The target was the bacterial YhcG PDDEXK nuclease domain-containing protein.

Target sequence: MRGSDERQGKAINNFQESLPNIQSDLAKEITKDPYNFDFISIREGYNEKELKDALMDNIQKFLLELGTGFAFVGREYRLVVGETEEFIDMLFYHIKLHCYVVIEVKISAFKPADIGQLGTYITSVNHILKEENDRPTIGLLICKTKDNILAKYASESSKEPIGISEYQLSKLLPDNFKGTLPSIEEIEEELK

Starting minibinder sequence: EKMIYTDKELRELFKKTIKQGKEEGFKEKELELISSAFDAYVKGQLTNEQFAGQINLLFNAFR

The predicted pose of the binder on its target:
Amino acid sequence: MRGSDERQGKAINNFQESLPNIQSDLAKEITKDPYNFDFISIREGYNEKELKDALMDNIQKFLLELGTGFAFVGREYRLVVGETEEFIDMLFYHIKLHCYVVIEVKISAFKPADIGQLGTYITSVNHILKEENDRPTIGLLICKTKDNILAKYASESSKEPIGISEYQLSKLLPDNFKGTLPSIEEIEEELK
Amino acid sequence: EKMIYTDKELRELFKKTIKQGKEEGFKEKELELISSAFDAYVKGQLTNEQFAGQINLLFNAFR
């Protein structure tokens, strides 16, 4: 029986082509489109670091939005690949899928080039962290917006299992209230 | 928020937590996920509340 969340199973993905059938069905089921980020409090002109920090500041609510079975492994997760250091933005493990999940968040519209870095992270996790009893690592790219047809064609070009979703973030603080950076006095006054 | 454990206290908590997981029959991967939560906490990626919540979430999931 499907869950009641109509966003569930809606991520644009290549799972049917990149994973065994049973795992493909589970990967589709556990990914959403869009992800609701309205649990954070963030300024209108936020940058990517600010968004990622806000998600991590609210990790318990973020895990609830990701869904049952996600376990946090780390952020800025360091992997040594040859003589190169790579840092995965956010790394999870899905207990039911029995695999790592690499999550990357972009504040821009999806572009096919975004898949390249994510695919490299997936491959790196499979070589360095994945163990014999783990299933293949999957990646999830959560962008501000996407063209669904472009995203689908781009995902089909990847051999690594990738889902592509949007996030929804409509609860924004005004960027310009009390100037570029509000003073401590201004903040205290607003809290009264 | 500062860590509420000294290095020694955290090492002892880690040992006790892993021992408890082994006694409860947790699999090797499950113990590794607990270890990852401790590592994230040491790195400052989780607050005291978030760390406690993560450990509770993992134990509930693996029991």
């Amino acid at each position: 029986m499907r869950g009641s969340d109509e966003r569930q199973g809606k991520a644009i993905n290549n799972f049917q082509e990149s994973l065994p059938n049973i795992q493909s069905d589970l990967a589709k089921e556990i990914t959403k489109d869009p992800y609701n980020f309205d649990f954070i409090s963030i300024r209108e002109g936020y940058n990517e670091k600010e968004l990622k920090d806000a998600l991590m500041d609210n990790i318990q609510k973020f895990l609830l939005e990701l869904g049952t079975g996600f376990a946090f492994v780390g952020r800025e997760y360091r992997l040594v690949v040859g003589e190169t250091e790579e840092f995965i933005d956010m790394l999870f493990y899905h207990i039911k899928l029995h695999c790592y999940v690499v999550i990357e968040v972009k504040i821009s519209a999806f572009k096919p080039a975004d898949i390249g870095q994510l695919g490299t992270y997936i491959t790196s996790v499979n070589h360095i962290l994945k163990e014999e009893n783990d299933r293949p690592t999957i990646g999830l790219l959560i962008c501000k917006t996407k063209d669904n047809i472009l995203a689908k064609y781009a995902s089909e070009s990847s051999k690594e299992p990738i889902g592509i979703s949007e996030y929804q973030l409509s609860k924004l603080l005004p960027d310009n209230f009390k100037g570029t950076l509000p003073s401590i006095e201004e903040i205290e006054e607003e809290l009264k | 928020e500062k860590m509420i454990y000294t290095d020694k206290e955290l090492r002892e908590l880690f040992k006790k937590t892993i021992k408890q997981g082994k006694e409860e029959g947790f699999k090797e991967k499950e113990l590794e996920l607990i270890s990852s939560a401790f590592d994230a906490y040491v790195k400052g990626q989780l607050t005291n509340e978030q760390f406690a919540g993560q450990i509770n979430l993992l134990f509930n999931a693996f029991r």

All structures and outcomes described here were computed with a structural model and, although plausible, have not been verified by measurement.

The first round tested F59Y in the binder's third helix, where Phe59 had no steady contact with the target. The variant ranked better than the starting design and became the baseline, the best design so far. Tyr59 made no steady contact either, so the interface contacts did not explain the benefit of the added hydroxyl.

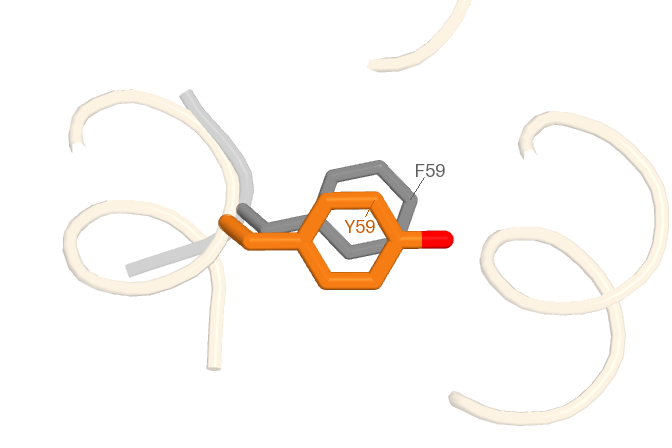
The F59Y site, with no target residue near enough to draw; close-ups show the old side chain in gray, the new one in orange and target residues in blue. Dashes in these pictures mark polar contacts in a single prediction; the text counts only contacts that most of the models share.

Round 2 introduced L46K in a binder loop, where Leu46 rested against the target's Phe72. Predicted binding was much weaker, and leucine was retained. The variant could not be placed reliably on the target. A charged lysine was probably a poor substitute for a compact hydrocarbon side chain beside an aromatic ring.

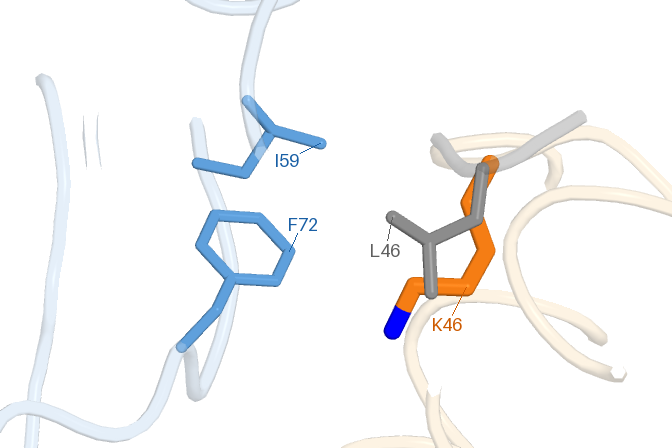
L46K overlaid on the earlier design's pose, with target residues Ile59 and Phe72.

In round 3, the replacement I18M altered the binder's first helix at a residue with no persistent target contact. The variant was inferior by the score and was dropped. Met18 also lacked such contacts, leaving the loss unexplained at the interface, though the more flexible side chain may have changed the binder's internal packing.

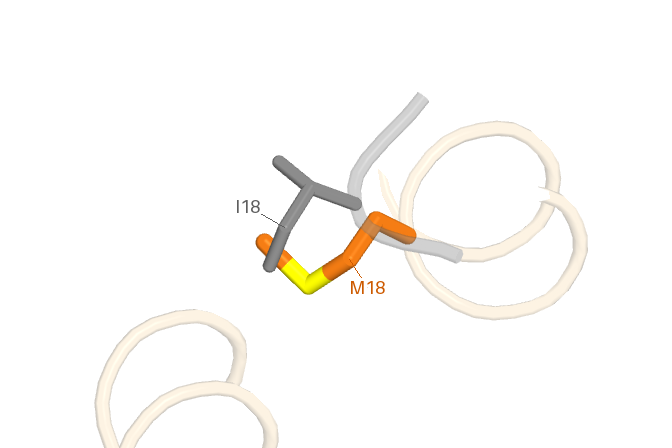
The I18M site, with no target residue close enough to be shown.

Round 4 made K29V in the second helix. The binder's Lys29 lay against Tyr93 of the target, hydrogen-bonded to Tyr100 and formed salt bridges with Glu131 and Asp134. The replacement was predicted to impair binding severely and was rejected. No dependable bound arrangement emerged. Short, uncharged valine presumably could neither reach the tyrosine hydroxyl nor complement the two carboxylates.

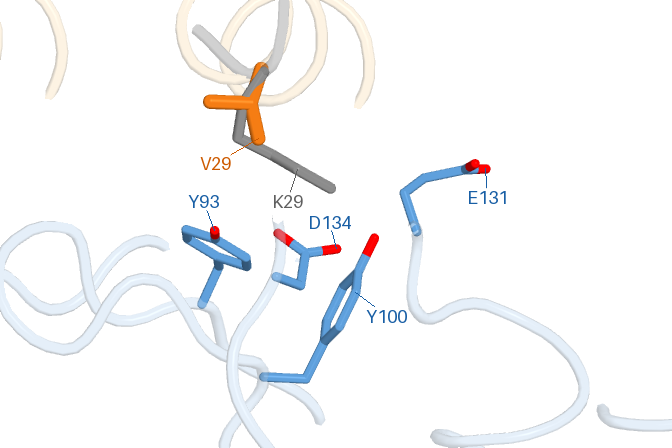
K29V with target residues Tyr93, Tyr100, Glu131 and Asp134.

Round 5 examined A61L in the third helix, where the binder's Ala61 only grazed the target's Ile95. Predicted affinity was higher, and the replacement joined F59Y in the baseline. Leu61 packed against target residues Gly69 and Ile95, while the binder's Leu33 and Leu58 both gained contact with the target's Ala71. The larger nonpolar side chain likely covered surface that alanine could not reach and may have shifted how the helices sat.

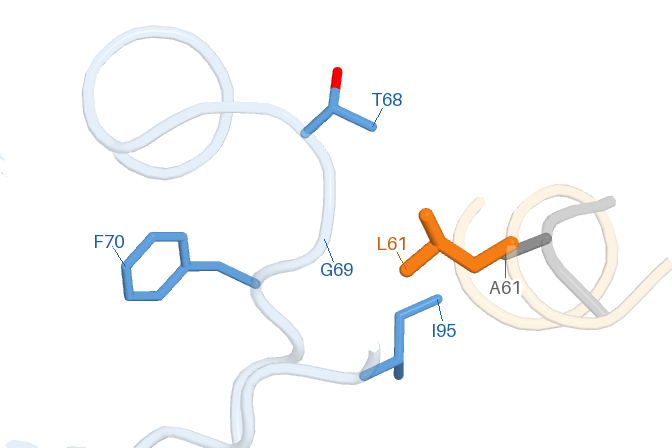
A61L beside Thr68, Gly69, Phe70 and Ile95 of the target.

In round 6, Q45Y changed the binder's loop residue Gln45, which lay against the target's Arg75 and hydrogen-bonded to its backbone. This design ranked far worse, so glutamine stayed. Its position on the target was uncertain. A slender, flexible amide is well suited to pairing with the backbone of a strand, and the rigid tyrosine ring probably could not reproduce that geometry.

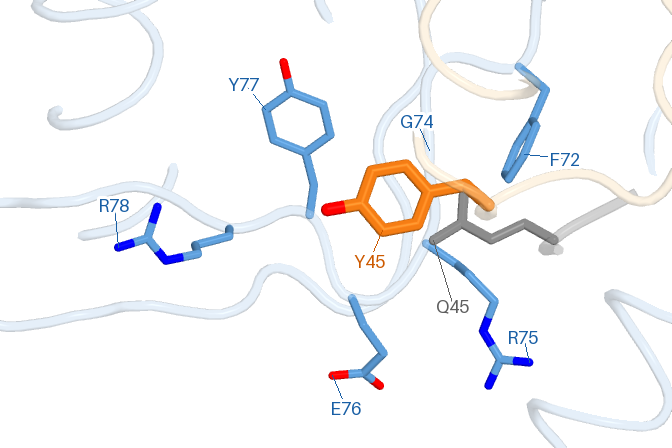
Q45Y with target residues Phe72, Gly74, Arg75, Glu76, Tyr77 and Arg78.

Round 7 tested A37V in the binder's second helix, where Ala37 had no consistent target contact. Predicted affinity was much lower, and the baseline was kept. The model gave no reliable complex, so contacts could not account for the loss. Valine is bulkier than alanine and less favorable in helices, and it may have disturbed the helix or its fit against neighboring residues.

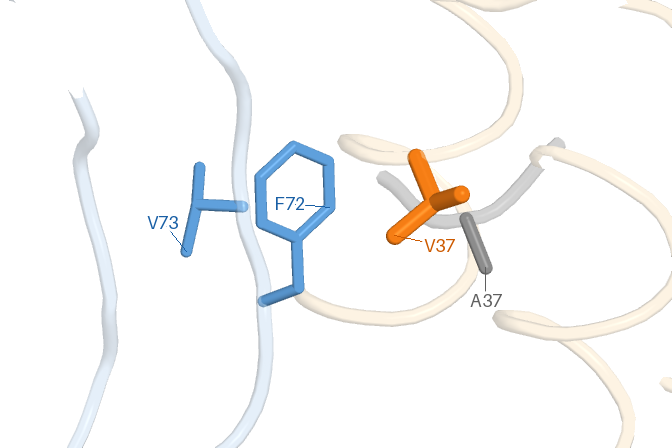
A37V near the target's Phe72 and Val73.

The replacement in round 8 was S36F, at the adjacent binder position, where Ser36 touched the target's Val73. The variant was superior by the score and was carried forward with F59Y and A61L. Phe36 kept the Val73 contact and also reached the target's Tyr100. Elsewhere, the binder's Leu33 and Leu58 lost their packing against target Ala71, as did Leu61 against target Ile95. Placing an aromatic ring against valine and tyrosine apparently outweighed those losses.

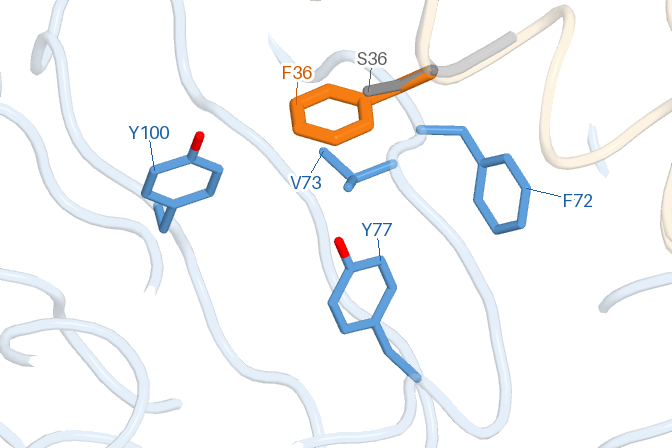
S36F with Phe72, Val73, Tyr77 and Tyr100 of the target.

Round 9 introduced L57K in the third helix, where the binder's Leu57 made only glancing contact with the target's Leu63. Predicted binding was essentially unchanged, and the replacement was not adopted. Lys57 hydrogen-bonded to the backbone of target Phe70, but the binder's Lys29 lost its salt bridge to target Glu131. The polar gain and loss may have offset each other.

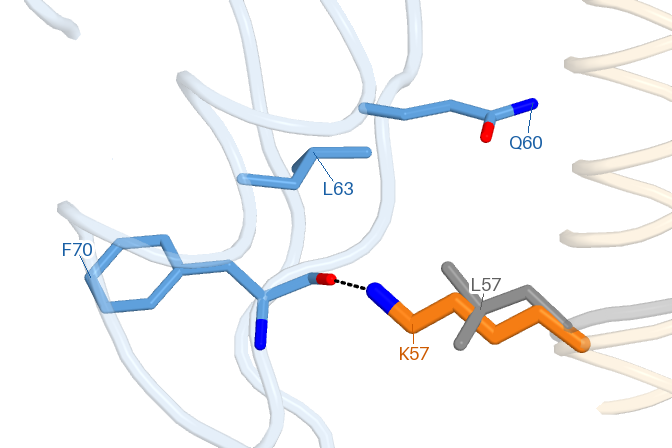
L57K alongside target residues Gln60, Leu63 and Phe70.

Round 10 returned to the binder loop with Q45W, replacing the glutamine that packed against the target's Arg75 and bonded to its backbone. Predicted binding was far weaker, and the variant was discarded. Trp45 lay across target residues Gly74, Arg75 and Tyr77, and the binder's Leu33 regained contact with target Ala71, but the backbone hydrogen bond was gone. Together with the tyrosine result, this suggested that broader aromatic packing could not substitute for the polar fit of glutamine.

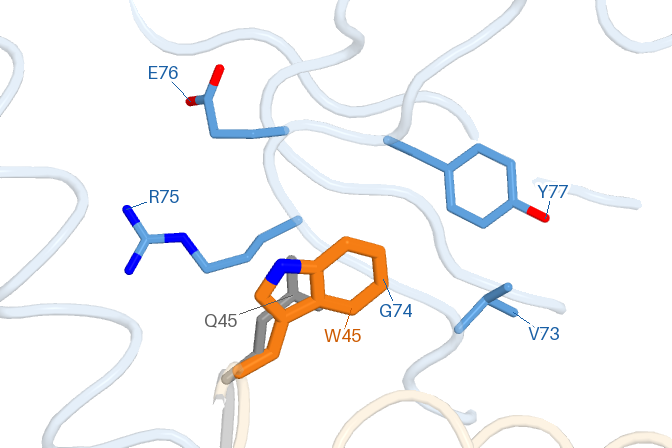
Q45W with the target's Val73, Gly74, Arg75, Glu76 and Tyr77.

In round 11, Q45Y was tried on the baseline that now contained Phe36, again removing the binder glutamine that engaged the target's Arg75. The design was markedly inferior by the score, and Gln45 remained. As before, no trustworthy binding mode was found. The added packing at binder position 36 evidently did not make the glutamine dispensable.

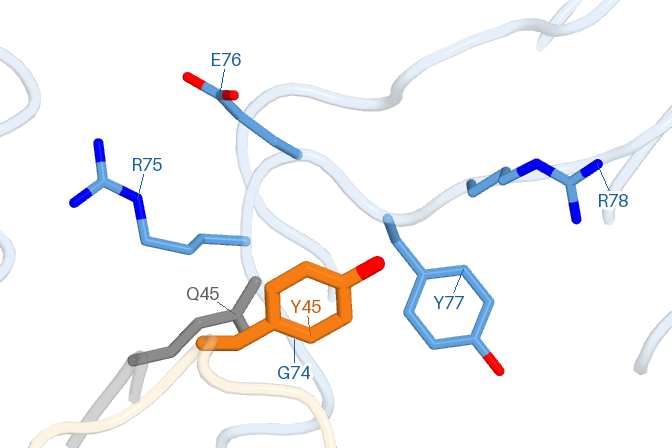
Q45Y next to target residues Gly74, Arg75, Glu76, Tyr77 and Arg78.

Round 12 made E32T in the second helix, where the binder's Glu32 sat close to another negative charge, the target's Glu131. The variant ranked about level with the baseline, which was retained. Thr32 had no steady target contact, while the binder's Leu33 again met target Ala71. The like-charge pairing had perhaps cost little, as can happen when water screens flexible side chains.

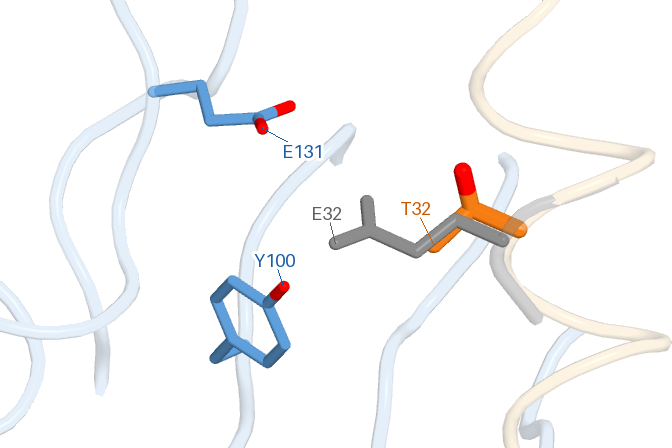
E32T with Tyr100 and Glu131 of the target.

Round 13 tested E32R, reversing the charge of the same binder glutamate near the target's Glu131. Predicted affinity stayed about the same, and Glu32 was kept. Arg32 merely brushed target residues Tyr100, Leu129 and Glu131 and formed no salt bridge. Since neither removing nor reversing the charge made a clear difference, this position probably contributed little to the interface.

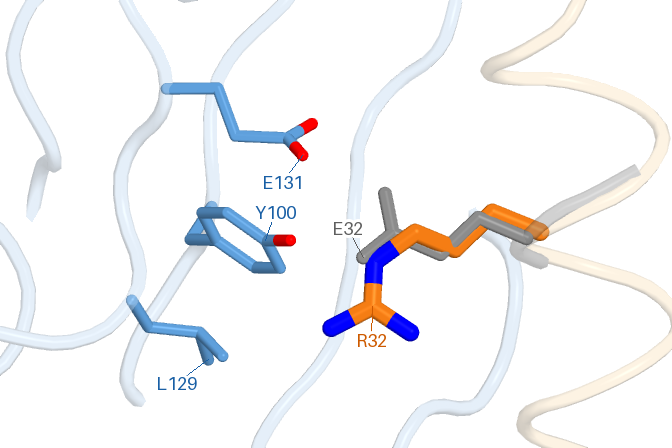
E32R near target residues Tyr100, Leu129 and Glu131.

In round 14, K29Y replaced the binder lysine that contacted the target's Tyr93 and Tyr100 and paired with Glu131 and Asp134. It was predicted to impair binding greatly and was not kept. The model could not settle on a convincing complex. Tyrosine can pack and donate a hydrogen bond, so the likely problems were its lack of positive charge and its bulkier shape.

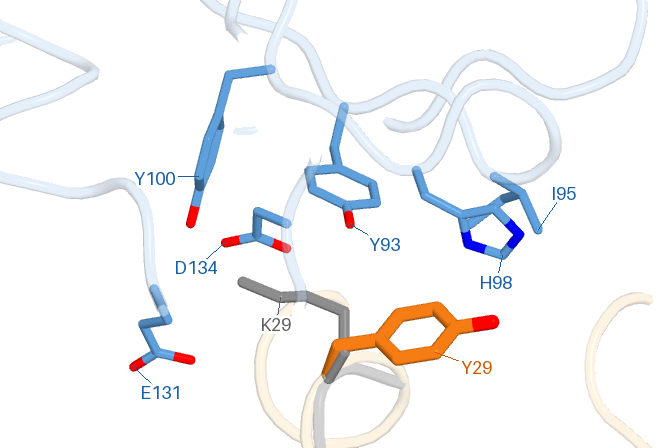
K29Y superimposed on the earlier design's pose, with target residues Tyr93, Ile95, His98, Tyr100, Glu131 and Asp134.

Round 15 examined F36W in the second helix, where the binder's Phe36 lay against the target's Val73 and Tyr100. The variant ranked much worse, leaving phenylalanine in place. No reliable placement was obtained from which to read new contacts. Because serine had been tolerated and phenylalanine preferred, the larger indole ring plausibly exceeded the available space.

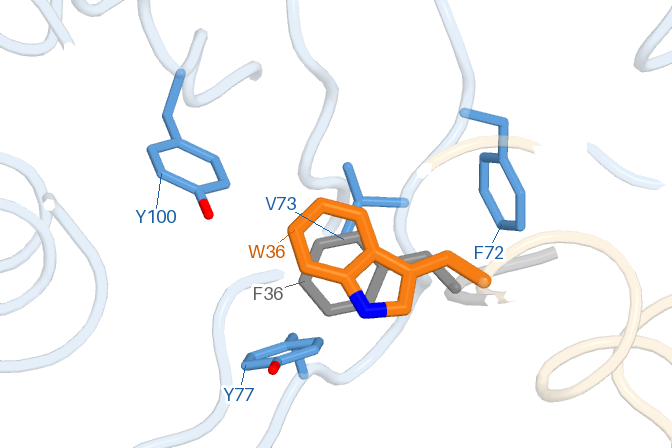
F36W with the target's Phe72, Val73, Tyr77 and Tyr100.

Round 16 introduced K29L at the binder lysine held among target residues Tyr93, Tyr100, Glu131 and Asp134. Predicted affinity was far lower, and the baseline stood. The bound arrangement was again uncertain. Leucine suits helices and can mimic the hydrocarbon portion of lysine, so the simplest explanation covering valine, tyrosine and leucine alike was loss of the charged amino group.

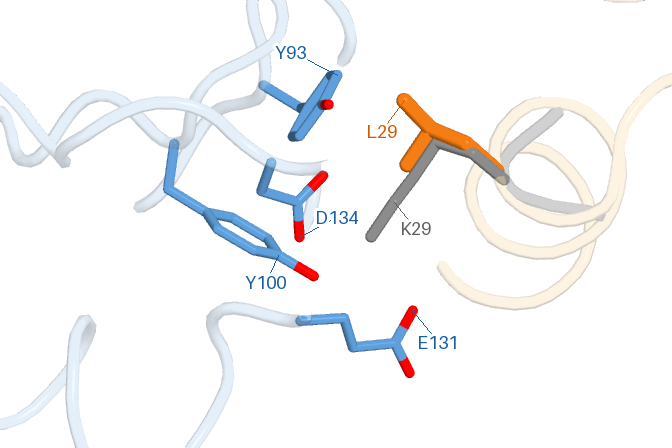
K29L laid over the earlier design's pose, with Tyr93, Tyr100, Glu131 and Asp134 of the target.

The best design overall was the baseline established in round 8, carrying F59Y, A61L and S36F. It ranked far better than the starting design, and its interface was predicted with confidence.

Final sequence: EKMIYTDKELRELFKKTIKQGKEEGFKEKELELISFAFDAYVKGQLTNEQFAGQINLLYNLFR

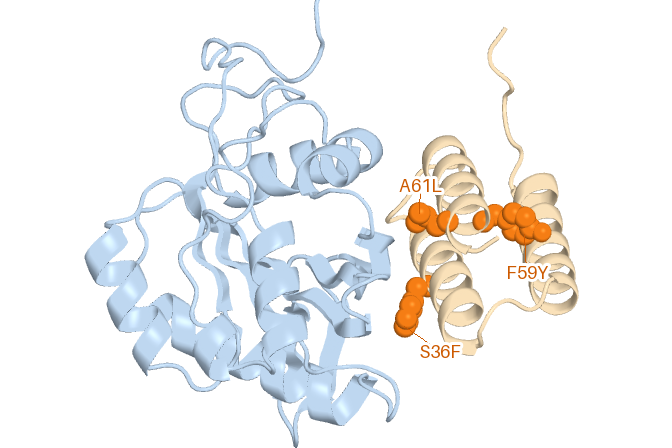
The whole final complex, with the target in pale blue, the binder in pale orange and the side chains changed by S36F, F59Y and A61L as orange spheres.

For this target, the predictions favored a binder with well-fitted nonpolar packing held between polar anchors. Binder position 29 called for a long, positively charged side chain, with lysine engaging the target's Tyr93, Tyr100, Glu131 and Asp134. Position 45 favored glutamine, bonded to the backbone of target Arg75. The binder's Gln50 also bonded to the backbones of target Met56 and Asp57 and lay against Ile59, although it was never varied.

The preferred packing residues on the binder were Phe36, against the target's Val73 and Tyr100, and Leu46, against its Phe72. Binder residues Leu33, Ala40 and Phe62, none of them tested, met target Tyr93, Phe72 and Ile95, respectively. Tyrosine at binder position 59 and leucine at 61 were also favored, though neither was among the final design's steady contacts, whereas the replacements at 32 and 57 made little difference.

The predictions argued against uncharged residues at binder position 29, aromatic rings at 45, lysine at 46, tryptophan at 36, valine at 37 and, less strongly, methionine at 18. Added bulk at the interface was favored only where it appeared to fit and left the polar anchors intact.